Interviewer: The starting design is an antibody Fv against a NusG-like N-terminal domain-containing protein from Dehalococcoides mccartyi.

The target sequence: MTVKQKNWYVVHTYSGHEERVRKGLEERIKSMDAEDDIERVVLPTEEEVEVKNGQRRTIRKKILPGYVLVQMNMNDKSWTIVRNTPGVTGL

The starting design: VH: EVQLVESGGGLVQPGGSLRLSCAASGFTTSLSETHWVRQAPGKGLEWVAYILPAIGTTDYADSVKGRFTISADTSKNTAYLQMNSLRAEDTAVYYCAREPIPFFGEPPHNYMYWGQGTLVTVSS VL: DIQMTQSPSSLSASVGDRVTITCRASQDVYNYFAWYQQKPGKAPKLLIYSAGTLQSGVPSRFSGSGSGTDFTLTISSLQPEDFATYYCQQYYGTRLTFGQGTKVEIK

Folding the sequences together gives this model.
């Protein structure tokens, strides 16, 4: 019996294209009916304390230009979907 | 060089609590996963919990879910395991292990680094 | 969870013997597979990762082979310091799982 497990992968993109890649990948996941294989596409962030108008608050700031995190089962289908998404590089 | 140091183990009564720490040096990124793995006396290795701080996701073994909480403070490069409602079967050496997230399109890597372990004994 | 089944559970061997340990995963884990050595009172030590890649500082008498579901650790000429327990481990999923261990004892 095959147990479904979804691990995280760092996907390299052209710098500045992270949102385009995320949106493009989400579109391809839907159009290729791959929701069972690719669960999440997320931009890495980090908490940063910001002082504005004398008020302290915590914000989440994008920390790694050129990378997107993808949670997926690694198989031929998911690999091909990610590889062929415009803006994905590093192969 | 990457080093992981666990601390916080000790003797505790059933129903008690302990907080384990895993301090890392040589890791500078939240793009790493931290796992806790335990080993009961004379037994094999059992995965306990995982956290990916970059997005805040966690997961737990069924045997500890609801009792243990994993967390991280990336500014201190430290992960924690809060263990509540401890039972005799939780007695083990607890190891932290840290692994960079693999890159898509690269050969699989395992740069999993292990700490020395900290002993937790749950006994009356 | 992905189950990892090691064989044998224990073995006795003499210095100089060739030792082979096998591990089977319950599903395809590709090359996301590692071998560890553990001596009493010590943390596990990584020997082999990516199924067949030797970790830095590990003697060349250790080798790993296999992919997918069937994996093998070989010690070509057993040395006195190799008496230990060996674990296989998959890291294809976030829930890491380990084999039950193989204890290698001196005959």
């Amino acid at each position: 019996m095959t147990v479904k497990q979804k691990n995280w992968y760092v996907v390299h993109t052209y710098s500045g294209h992270e949102e385009r890649v995320r949106k493009g990948l989400e579109e391809r996941i839907k159009s290729m009916d791959a929701e069972d294989d690719i669960e999440r596409v997320v931009l890495p962030t980090e908490e940063e304390v910001e002082v504005k108008n004398g008020q302290r608050r915590t914000i989440r700031k994008k920390i790694l230009p050129g990378y997107v995190l993808v949670q997926m089962n690694m198989n031929d289908k998911s690999w091909t979907i990610v590889r062929n998404t415009p803006g994905v590089t590093g192969l | 060089e990457v080093q992981l140091v666990e601390s916080g183990g000790g003797l505790v009564q059933p129903g008690g609590s302990l907080r384990l720490s895993c301090a890392a040096s040589g890791f500078t990124t939240s793009l790493s996963e931290t796992h806790w793995v335990r080993q009961a006396p004379g037994k094999g290795l059992e995965w306990v919990a995982y956290i990916l701080p970059a997005i805040g996701t966690t997961d737990y073994a069924d045997s500890v879910k609801g009792r243990f909480t994993i967390s991280a403070d990336t500014s201190k490069n430290t992960a924690y395991l809060q263990m509540n409602s401890l039972r005799a079967e939780d007695t083990a050496v607890y190891y932290c292990a840290r692994e960079p997230i693999p890159f898509f399109g690269e050969p699989p890597h395992n740069y999993m680094y292990w700490g020395q372990g900290t002993l937790v004994t749950v006994s009356s | 969870d992905i189950q990892m089944t090691q064989s044998p559970s224990s073995l006795s061997a003499s210095v100089g013997d060739r030792v082979t340990i096998t591990c089977r995963a319950s599903q395809d884990v590709y090359n996301y597979f590692a071998w560890y050595q553990q001596k009493p009172g010590k943390a596990p030590k990584l020997l082999i990762y990516s199924a067949g890649t030797l970790q830095s500082g590990v003697p060349s008498r250790f080798s790993g082979s296999g992919s997918g579901t069937d994996f093998t650790l070989t010690i070509s000429s057993l040395q006195p310091e190799d008496f230990a327990t060996y674990y296989c481990q998959q890291y294809y999923g976030t829930r890491l799982t380990f084999g039950q261990g193989t204890k290698v004892e001196i005959k």

How does it sit?

Designer: All structures and binding outcomes here are computed predictions, not measurements. Numbering runs sequentially along each chain.

In CDR-H3, heavy-chain Ile101 through Phe104 lie along a target strand, with Pro102 and Phe104 hydrogen-bonding backbone to backbone with target Val10. The heavy-chain Phe104 ring sits in a pocket of target Val11, Met72, Met74, Trp79, Val82, Arg83 and Leu91. Heavy-chain Leu52 and Ile55 cover target Trp8, heavy-chain Leu31 meets target Leu64 and Leu69, and light-chain Gln27 rests on target Val3.

Interviewer: Is predicted binding preserved, improved or reduced following heavy-chain I55V?

Designer: Improved, so this becomes the working design. Valine, one carbon shorter, keeps target Trp8 and Val42 but releases Leu69. Heavy-chain Ala54 gains a backbone hydrogen bond with target Thr45, and heavy-chain Phe103 reaches target His12. Perhaps the smaller side chain lets CDR-H2 settle closer.

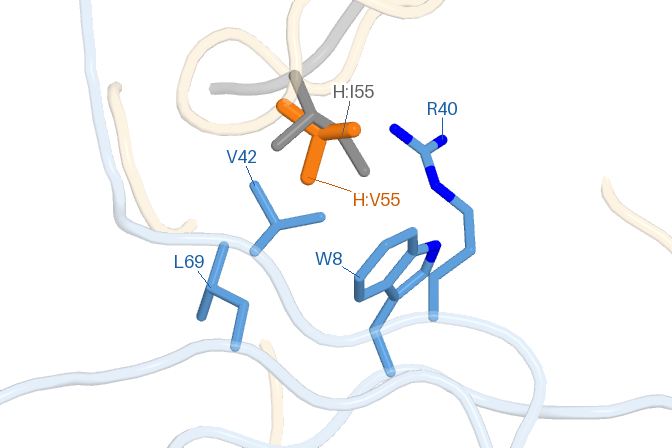
Heavy-chain I55V, old side chain gray and new orange, with target Trp8, Arg40, Val42 and Leu69 in blue. Only one of the repeated predictions is pictured each time, with dashes for its possible hydrogen bonds; the text counts only contacts that most of the models share.

Interviewer: Pick the word for predicted binding with light-chain D28Q+G93S: stronger or weaker?

Designer: Neither; about equal, and the working design stays. Position 28 in CDR-L1 has no lasting target contact either way. In CDR-L3, glycine grazes target Gln5, and serine adds only a brush with Val3.

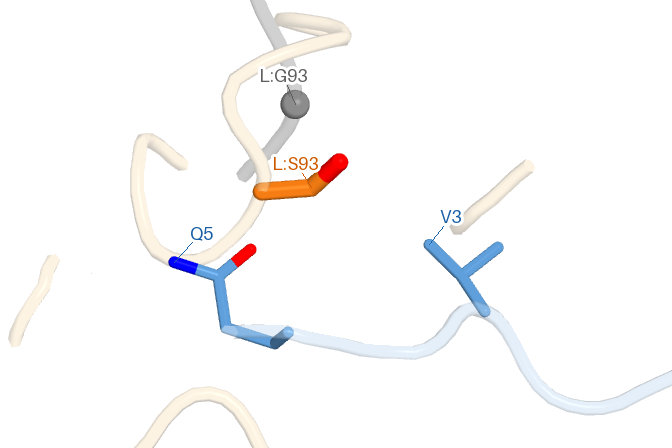
Light-chain G93S beside target Val3 and Gln5.

Interviewer: Which direction does modelled affinity move with heavy-chain I101M+P102W and light-chain D28H?

Designer: Downward, so they are dropped. Methionine trades target Tyr9 for Leu69, tryptophan adds target Asn7 and a backbone bond with Trp8, and histidine makes no steady contact. The pose shifts, losing the Thr45 bond and His12 contact on the target. New contacts may not repay a disturbed fit.

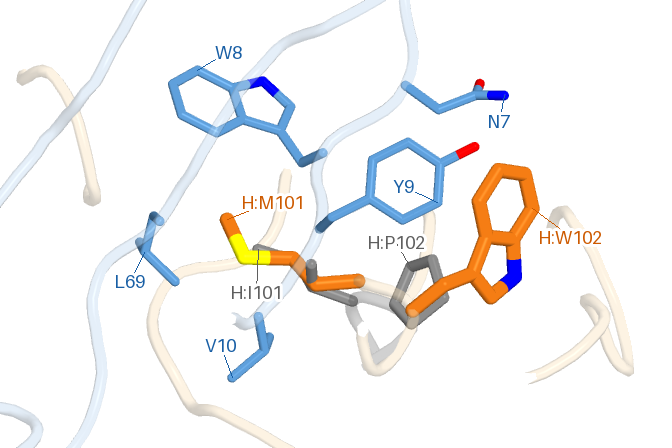
Heavy-chain I101M+P102W with target Asn7 through Val10 and Leu69.

Interviewer: Is light-chain Y92W a predicted upgrade?

Designer: No, a large downgrade. This CDR-L3 tyrosine lies against target Lys4 and Gln5 and hydrogen-bonds to the Gln5 backbone. The tryptophan mutant cannot be placed reliably, possibly because the larger ring does not fit. Tyrosine stays.

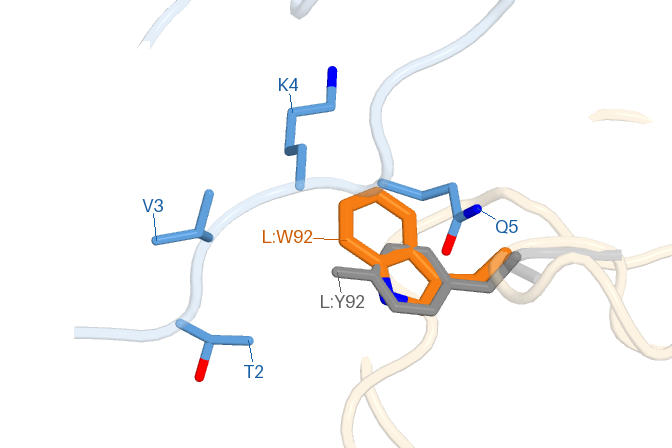
Light-chain Y92W overlaid on the earlier pose, near target Thr2 through Gln5.

Interviewer: Would you expect heavy-chain T57E with light-chain Y30P+Y92M to help engagement?

Designer: No, predicted engagement seems unaffected, and none is kept. In CDR-H2, threonine only skims target Arg40, whereas glutamate forms a salt bridge with it and hydrogen-bonds to Trp8. Methionine still touches target Gln5 but loses its backbone bond and the Lys4 contact. Light-chain Gly93 gains a bond to target Asn7, while light-chain position 30 stays uninvolved. Gains and losses may cancel.

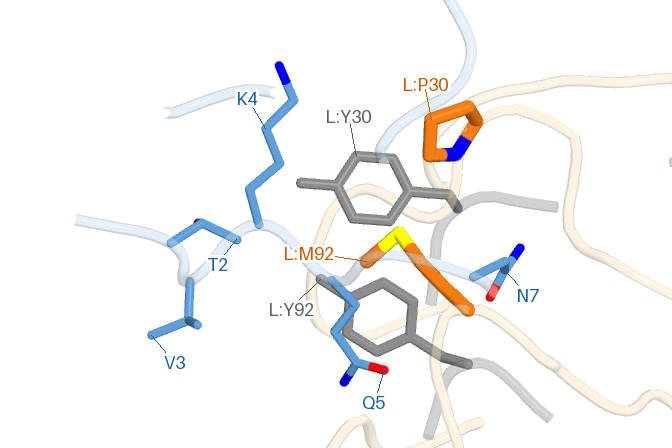
Light-chain Y30P+Y92M with target Thr2 through Gln5 and Asn7.

Interviewer: Does heavy-chain F103I+F104A preserve, improve or reduce computed binding?

Designer: It reduces it sharply, leaving no trustworthy pose, so both are discarded. Heavy-chain Phe103 covers target Val10, His12 and Tyr67, and its neighbour fills the pocket. Alanine probably leaves that hydrophobic space empty, though the two effects cannot be separated.

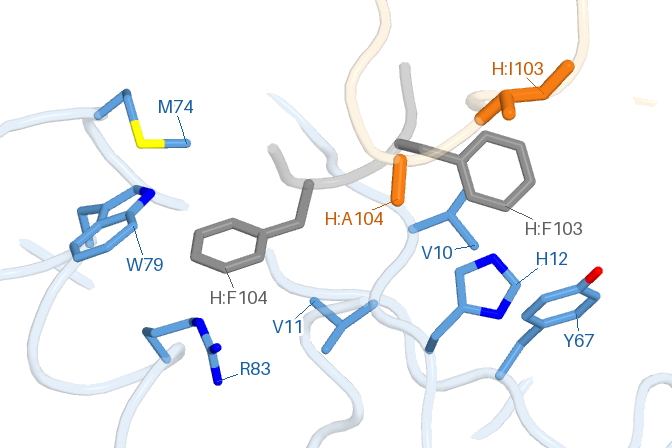
Heavy-chain F103I+F104A overlaid on the earlier pose, near target Val10, His12, Tyr67 and Trp79.

Interviewer: Stronger or weaker, in prediction, for heavy-chain Y50W+F103K with light-chain Y92Q?

Designer: Much weaker, with no dependable pose, and nothing carries forward. Heavy-chain Tyr50, which grazes target Trp8, grows bulkier, a charge replaces the ring against target Val10, and the light-chain ring against target Lys4 and Gln5 disappears. Any of these could be responsible.

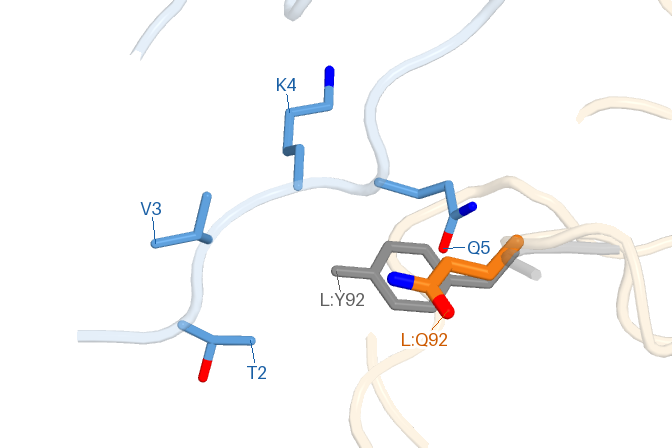
Light-chain Y92Q overlaid on the earlier pose, near target Thr2 through Gln5.

Interviewer: Where does predicted affinity go with heavy-chain A54V+F103V+F104L?

Designer: Upward, making this the working design. Leucine keeps the backbone bond with target Val10 and most pocket contacts, losing Arg83 but adding Tyr9 and Leu91. Heavy-chain Val103 retains only target Val10, and heavy-chain Val54 keeps target Pro44 without the Thr45 bond. A branched aliphatic side chain may suit the pocket better than a flat ring, but the credit belongs to the set.

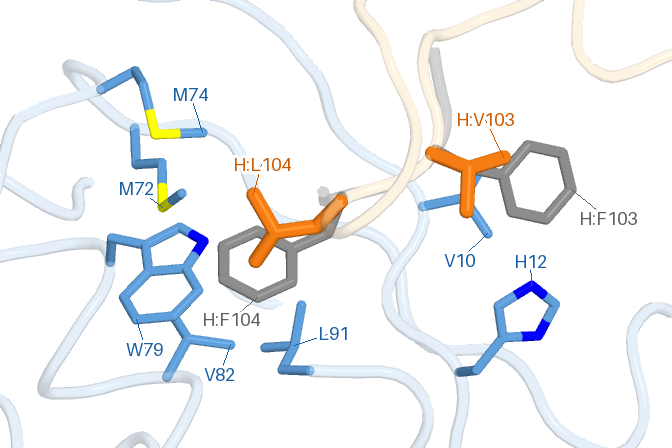
Heavy-chain F103V+F104L with target Val10, Met72, Met74, Trp79, Val82 and Leu91.

Interviewer: Is heavy-chain L52W+I101L+L104I an upgrade?

Designer: No, a steep predicted downgrade without a credible pose, so it is set aside. The replaced residues cover target Trp8, Val10 and the pocket. All the replacements are hydrophobic too, which suggests that size and branching matter here.

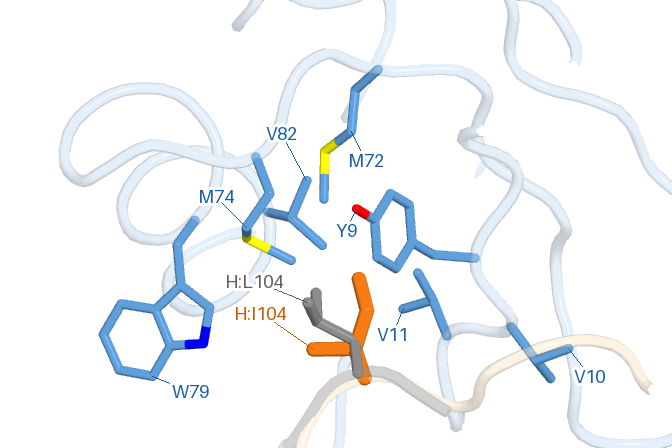
Heavy-chain L104I among target Val11, Met72, Met74, Trp79 and Val82.

Interviewer: Should light-chain Y32F help the binder engage?

Designer: No, it is expected to hinder engagement severely, so tyrosine remains. This CDR-L1 residue leans on target Tyr9, and removing just its hydroxyl leaves no convincing pose. No hydrogen bond is evident for that group, so the contacts don't explain the loss.

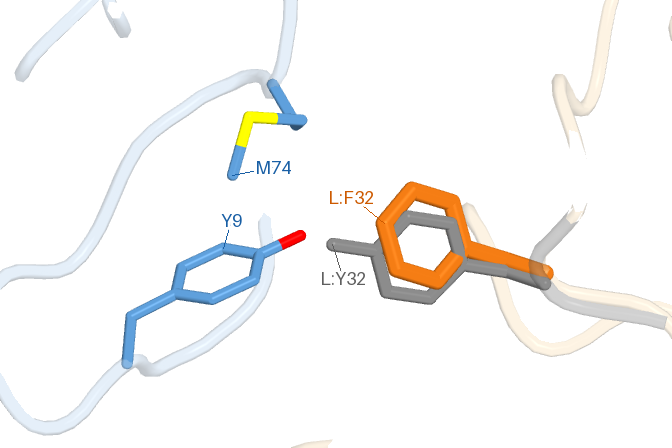
Light-chain Y32F overlaid on the earlier pose, near target Tyr9 and Met74.

Interviewer: Is modelled binding preserved, improved or reduced following heavy-chain L31R+P102G with light-chain Y92P?

Designer: Greatly reduced; the mutant has no reliable placement and is dropped. Arginine brings charge to target Leu64 and Leu69, and glycine may loosen the backbone paired with target Val10. Light-chain Tyr92 by now hydrogen-bonds with target Asn7, Asn73 and Met74, which proline is unlikely to reproduce.

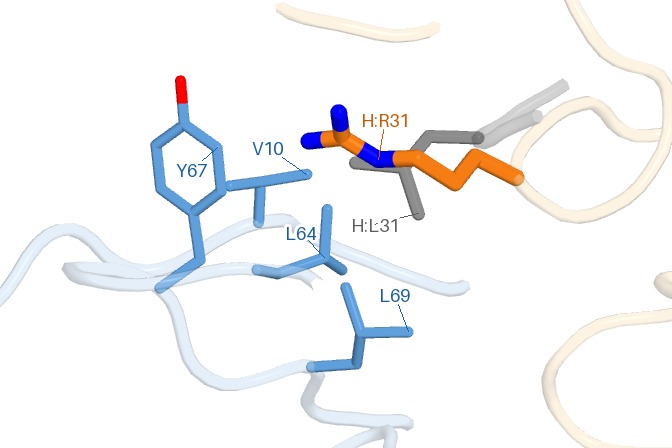
Heavy-chain L31R overlaid on the earlier pose, near target Val10, Leu64, Tyr67 and Leu69.

Interviewer: Is binding predicted to be stronger or weaker with heavy-chain L52I+E106K and light-chain Y92H?

Designer: Far weaker, with the pose uncertain, so the working design stands. The mutations reshape a contact with target Trp8, reverse a charge near target His12, and shorten the side chain reaching target Asn73 and Met74. Which matters most is unresolved.

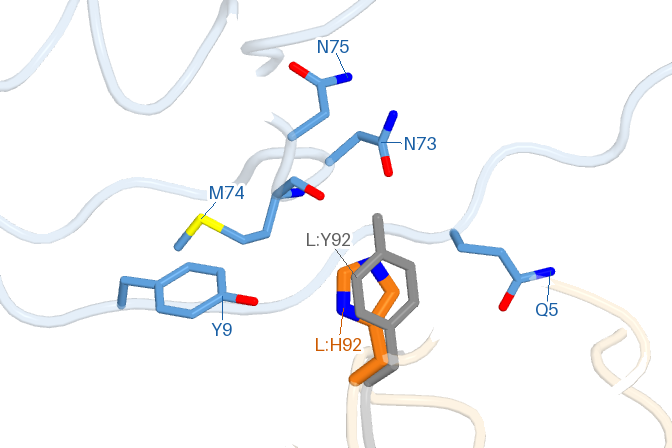
Light-chain Y92H overlaid on the earlier pose, near target Gln5, Asn73 and Met74.

Interviewer: Which way does computed affinity move with heavy-chain V103P and light-chain Y30V+Y92I?

Designer: Downward, and none is retained. Proline only skims target Tyr9 and Val10, where valine sat against Val10. Light-chain Ile92 keeps target Gln5 but none of tyrosine's hydrogen bonds, and light-chain Val30 loses faint contact with target Met74 and Asn75. Heavy-chain Leu104 also releases target Leu91. The thinner interface plausibly explains the decline.

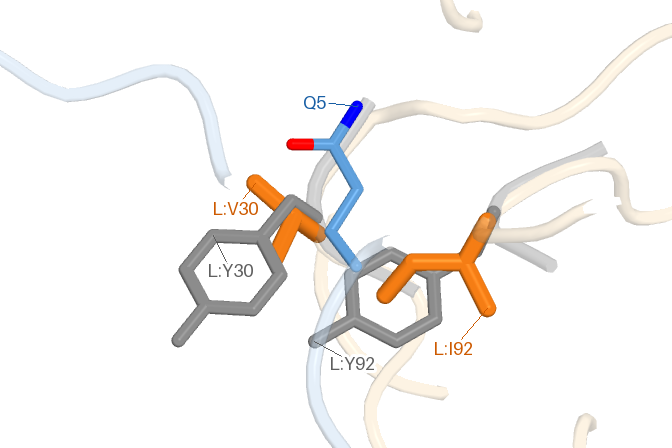
Light-chain Y30V+Y92I with target Gln5, the earlier binder overlaid on the new pose.

Interviewer: Does heavy-chain E99R+P102I count as an upgrade?

Designer: Yes, a predicted upgrade, and both join the working design. Arginine brushes target Asn7, where glutamate had no steady contact. Isoleucine keeps proline's contact with target Tyr9 and backbone bond with Val10. Heavy-chain Ile101 gains target Leu69, and light-chain Tyr32 gains target Met74. Isoleucine's preference for extended strands may help, but neither mutation appears alone.

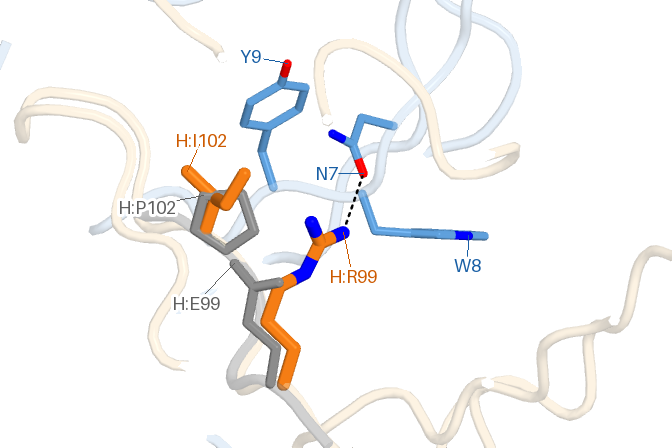
Heavy-chain E99R+P102I beside target Asn7, Trp8 and Tyr9.

Interviewer: Would you expect heavy-chain E33V with light-chain Y30F to help?

Designer: No, modelled engagement looks unchanged, so neither is adopted. Valine in CDR-H1 gives up faint contacts with target Asn7 and Trp8, while phenylalanine grazes target Met74 but no longer Asn75. Light-chain Tyr92 gains a backbone bond to target Asn7, perhaps offsetting the bond lost between heavy-chain Tyr50 and target Trp8.

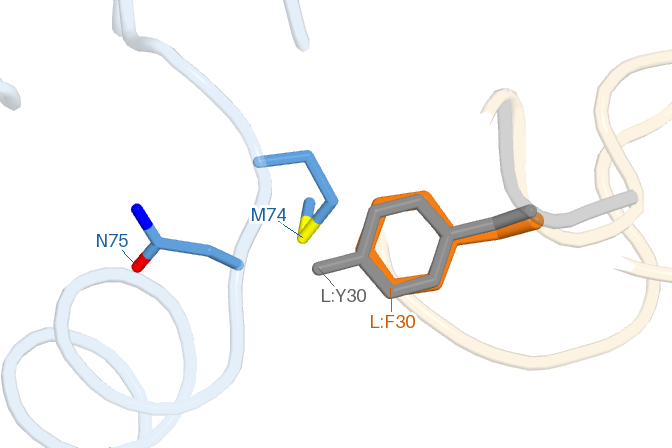
Light-chain Y30F near target Met74 and Asn75.

Interviewer: With heavy-chain L31F and light-chain Y30F, is predicted binding preserved, improved or reduced?

Designer: Preserved, leaving the working design as it is. Heavy-chain Phe31 keeps target Leu64 and Leu69 and adds Pro44 and Ile63, while light-chain Phe30 just brushes target Met74. The wider coverage brings no clear benefit.

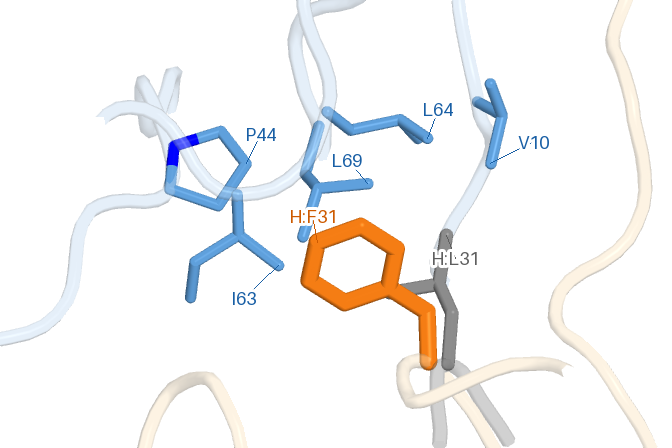
Heavy-chain L31F with target Pro44, Ile63, Leu64 and Leu69.

Interviewer: Which design comes out best overall?

Designer: The one carrying heavy-chain A54V+I55V+E99R+P102I+F103V+F104L, with the light chain unchanged. Its predicted binding is far better than the starting design's, and its interface is modelled confidently.

Its sequence: VH: EVQLVESGGGLVQPGGSLRLSCAASGFTTSLSETHWVRQAPGKGLEWVAYILPVVGTTDYADSVKGRFTISADTSKNTAYLQMNSLRAEDTAVYYCARRPIIVLGEPPHNYMYWGQGTLVTVSS VL: DIQMTQSPSSLSASVGDRVTITCRASQDVYNYFAWYQQKPGKAPKLLIYSAGTLQSGVPSRFSGSGSGTDFTLTISSLQPEDFATYYCQQYYGTRLTFGQGTKVEIK

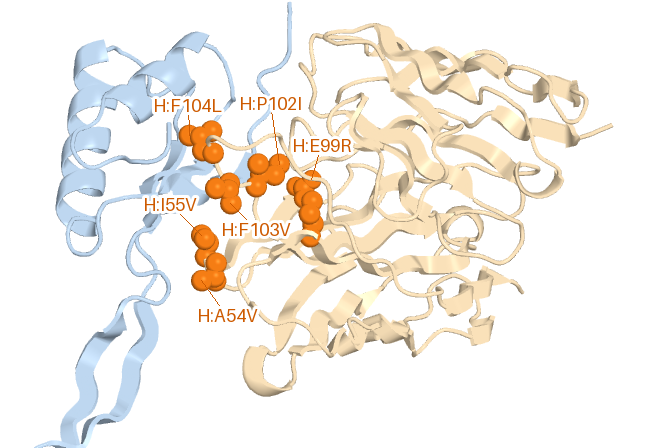
The final complex, target pale blue and binder pale orange, with side chains that differ from the start as orange spheres.

Interviewer: What does this target want from a binder?

Designer: The predictions favor a hydrophobic CDR-H3 along target Trp8 to Val10, with heavy-chain Ile101 lying against the strand, Ile102 and Leu104 bonding to its backbone, and Leu104 filling the pocket by target Trp79. Around target Trp8 they favor heavy-chain Tyr50, Leu52 and a compact Val55. Against target Leu64 and Leu69, heavy-chain position 31 accepts leucine or phenylalanine.

They also favor keeping light-chain Tyr32 against target Tyr9, and light-chain Tyr92 bonded to target Asn73 and Met74, although methionine at that position is tolerated in one earlier combination. The clearest mutations to avoid are light-chain Y32F and Y92W. Less certainly, since the evidence comes from combinations, avoid positive charge at heavy-chain 31 or 103, glycine or tryptophan at heavy-chain 102, and a side chain too small for the pocket at heavy-chain 104.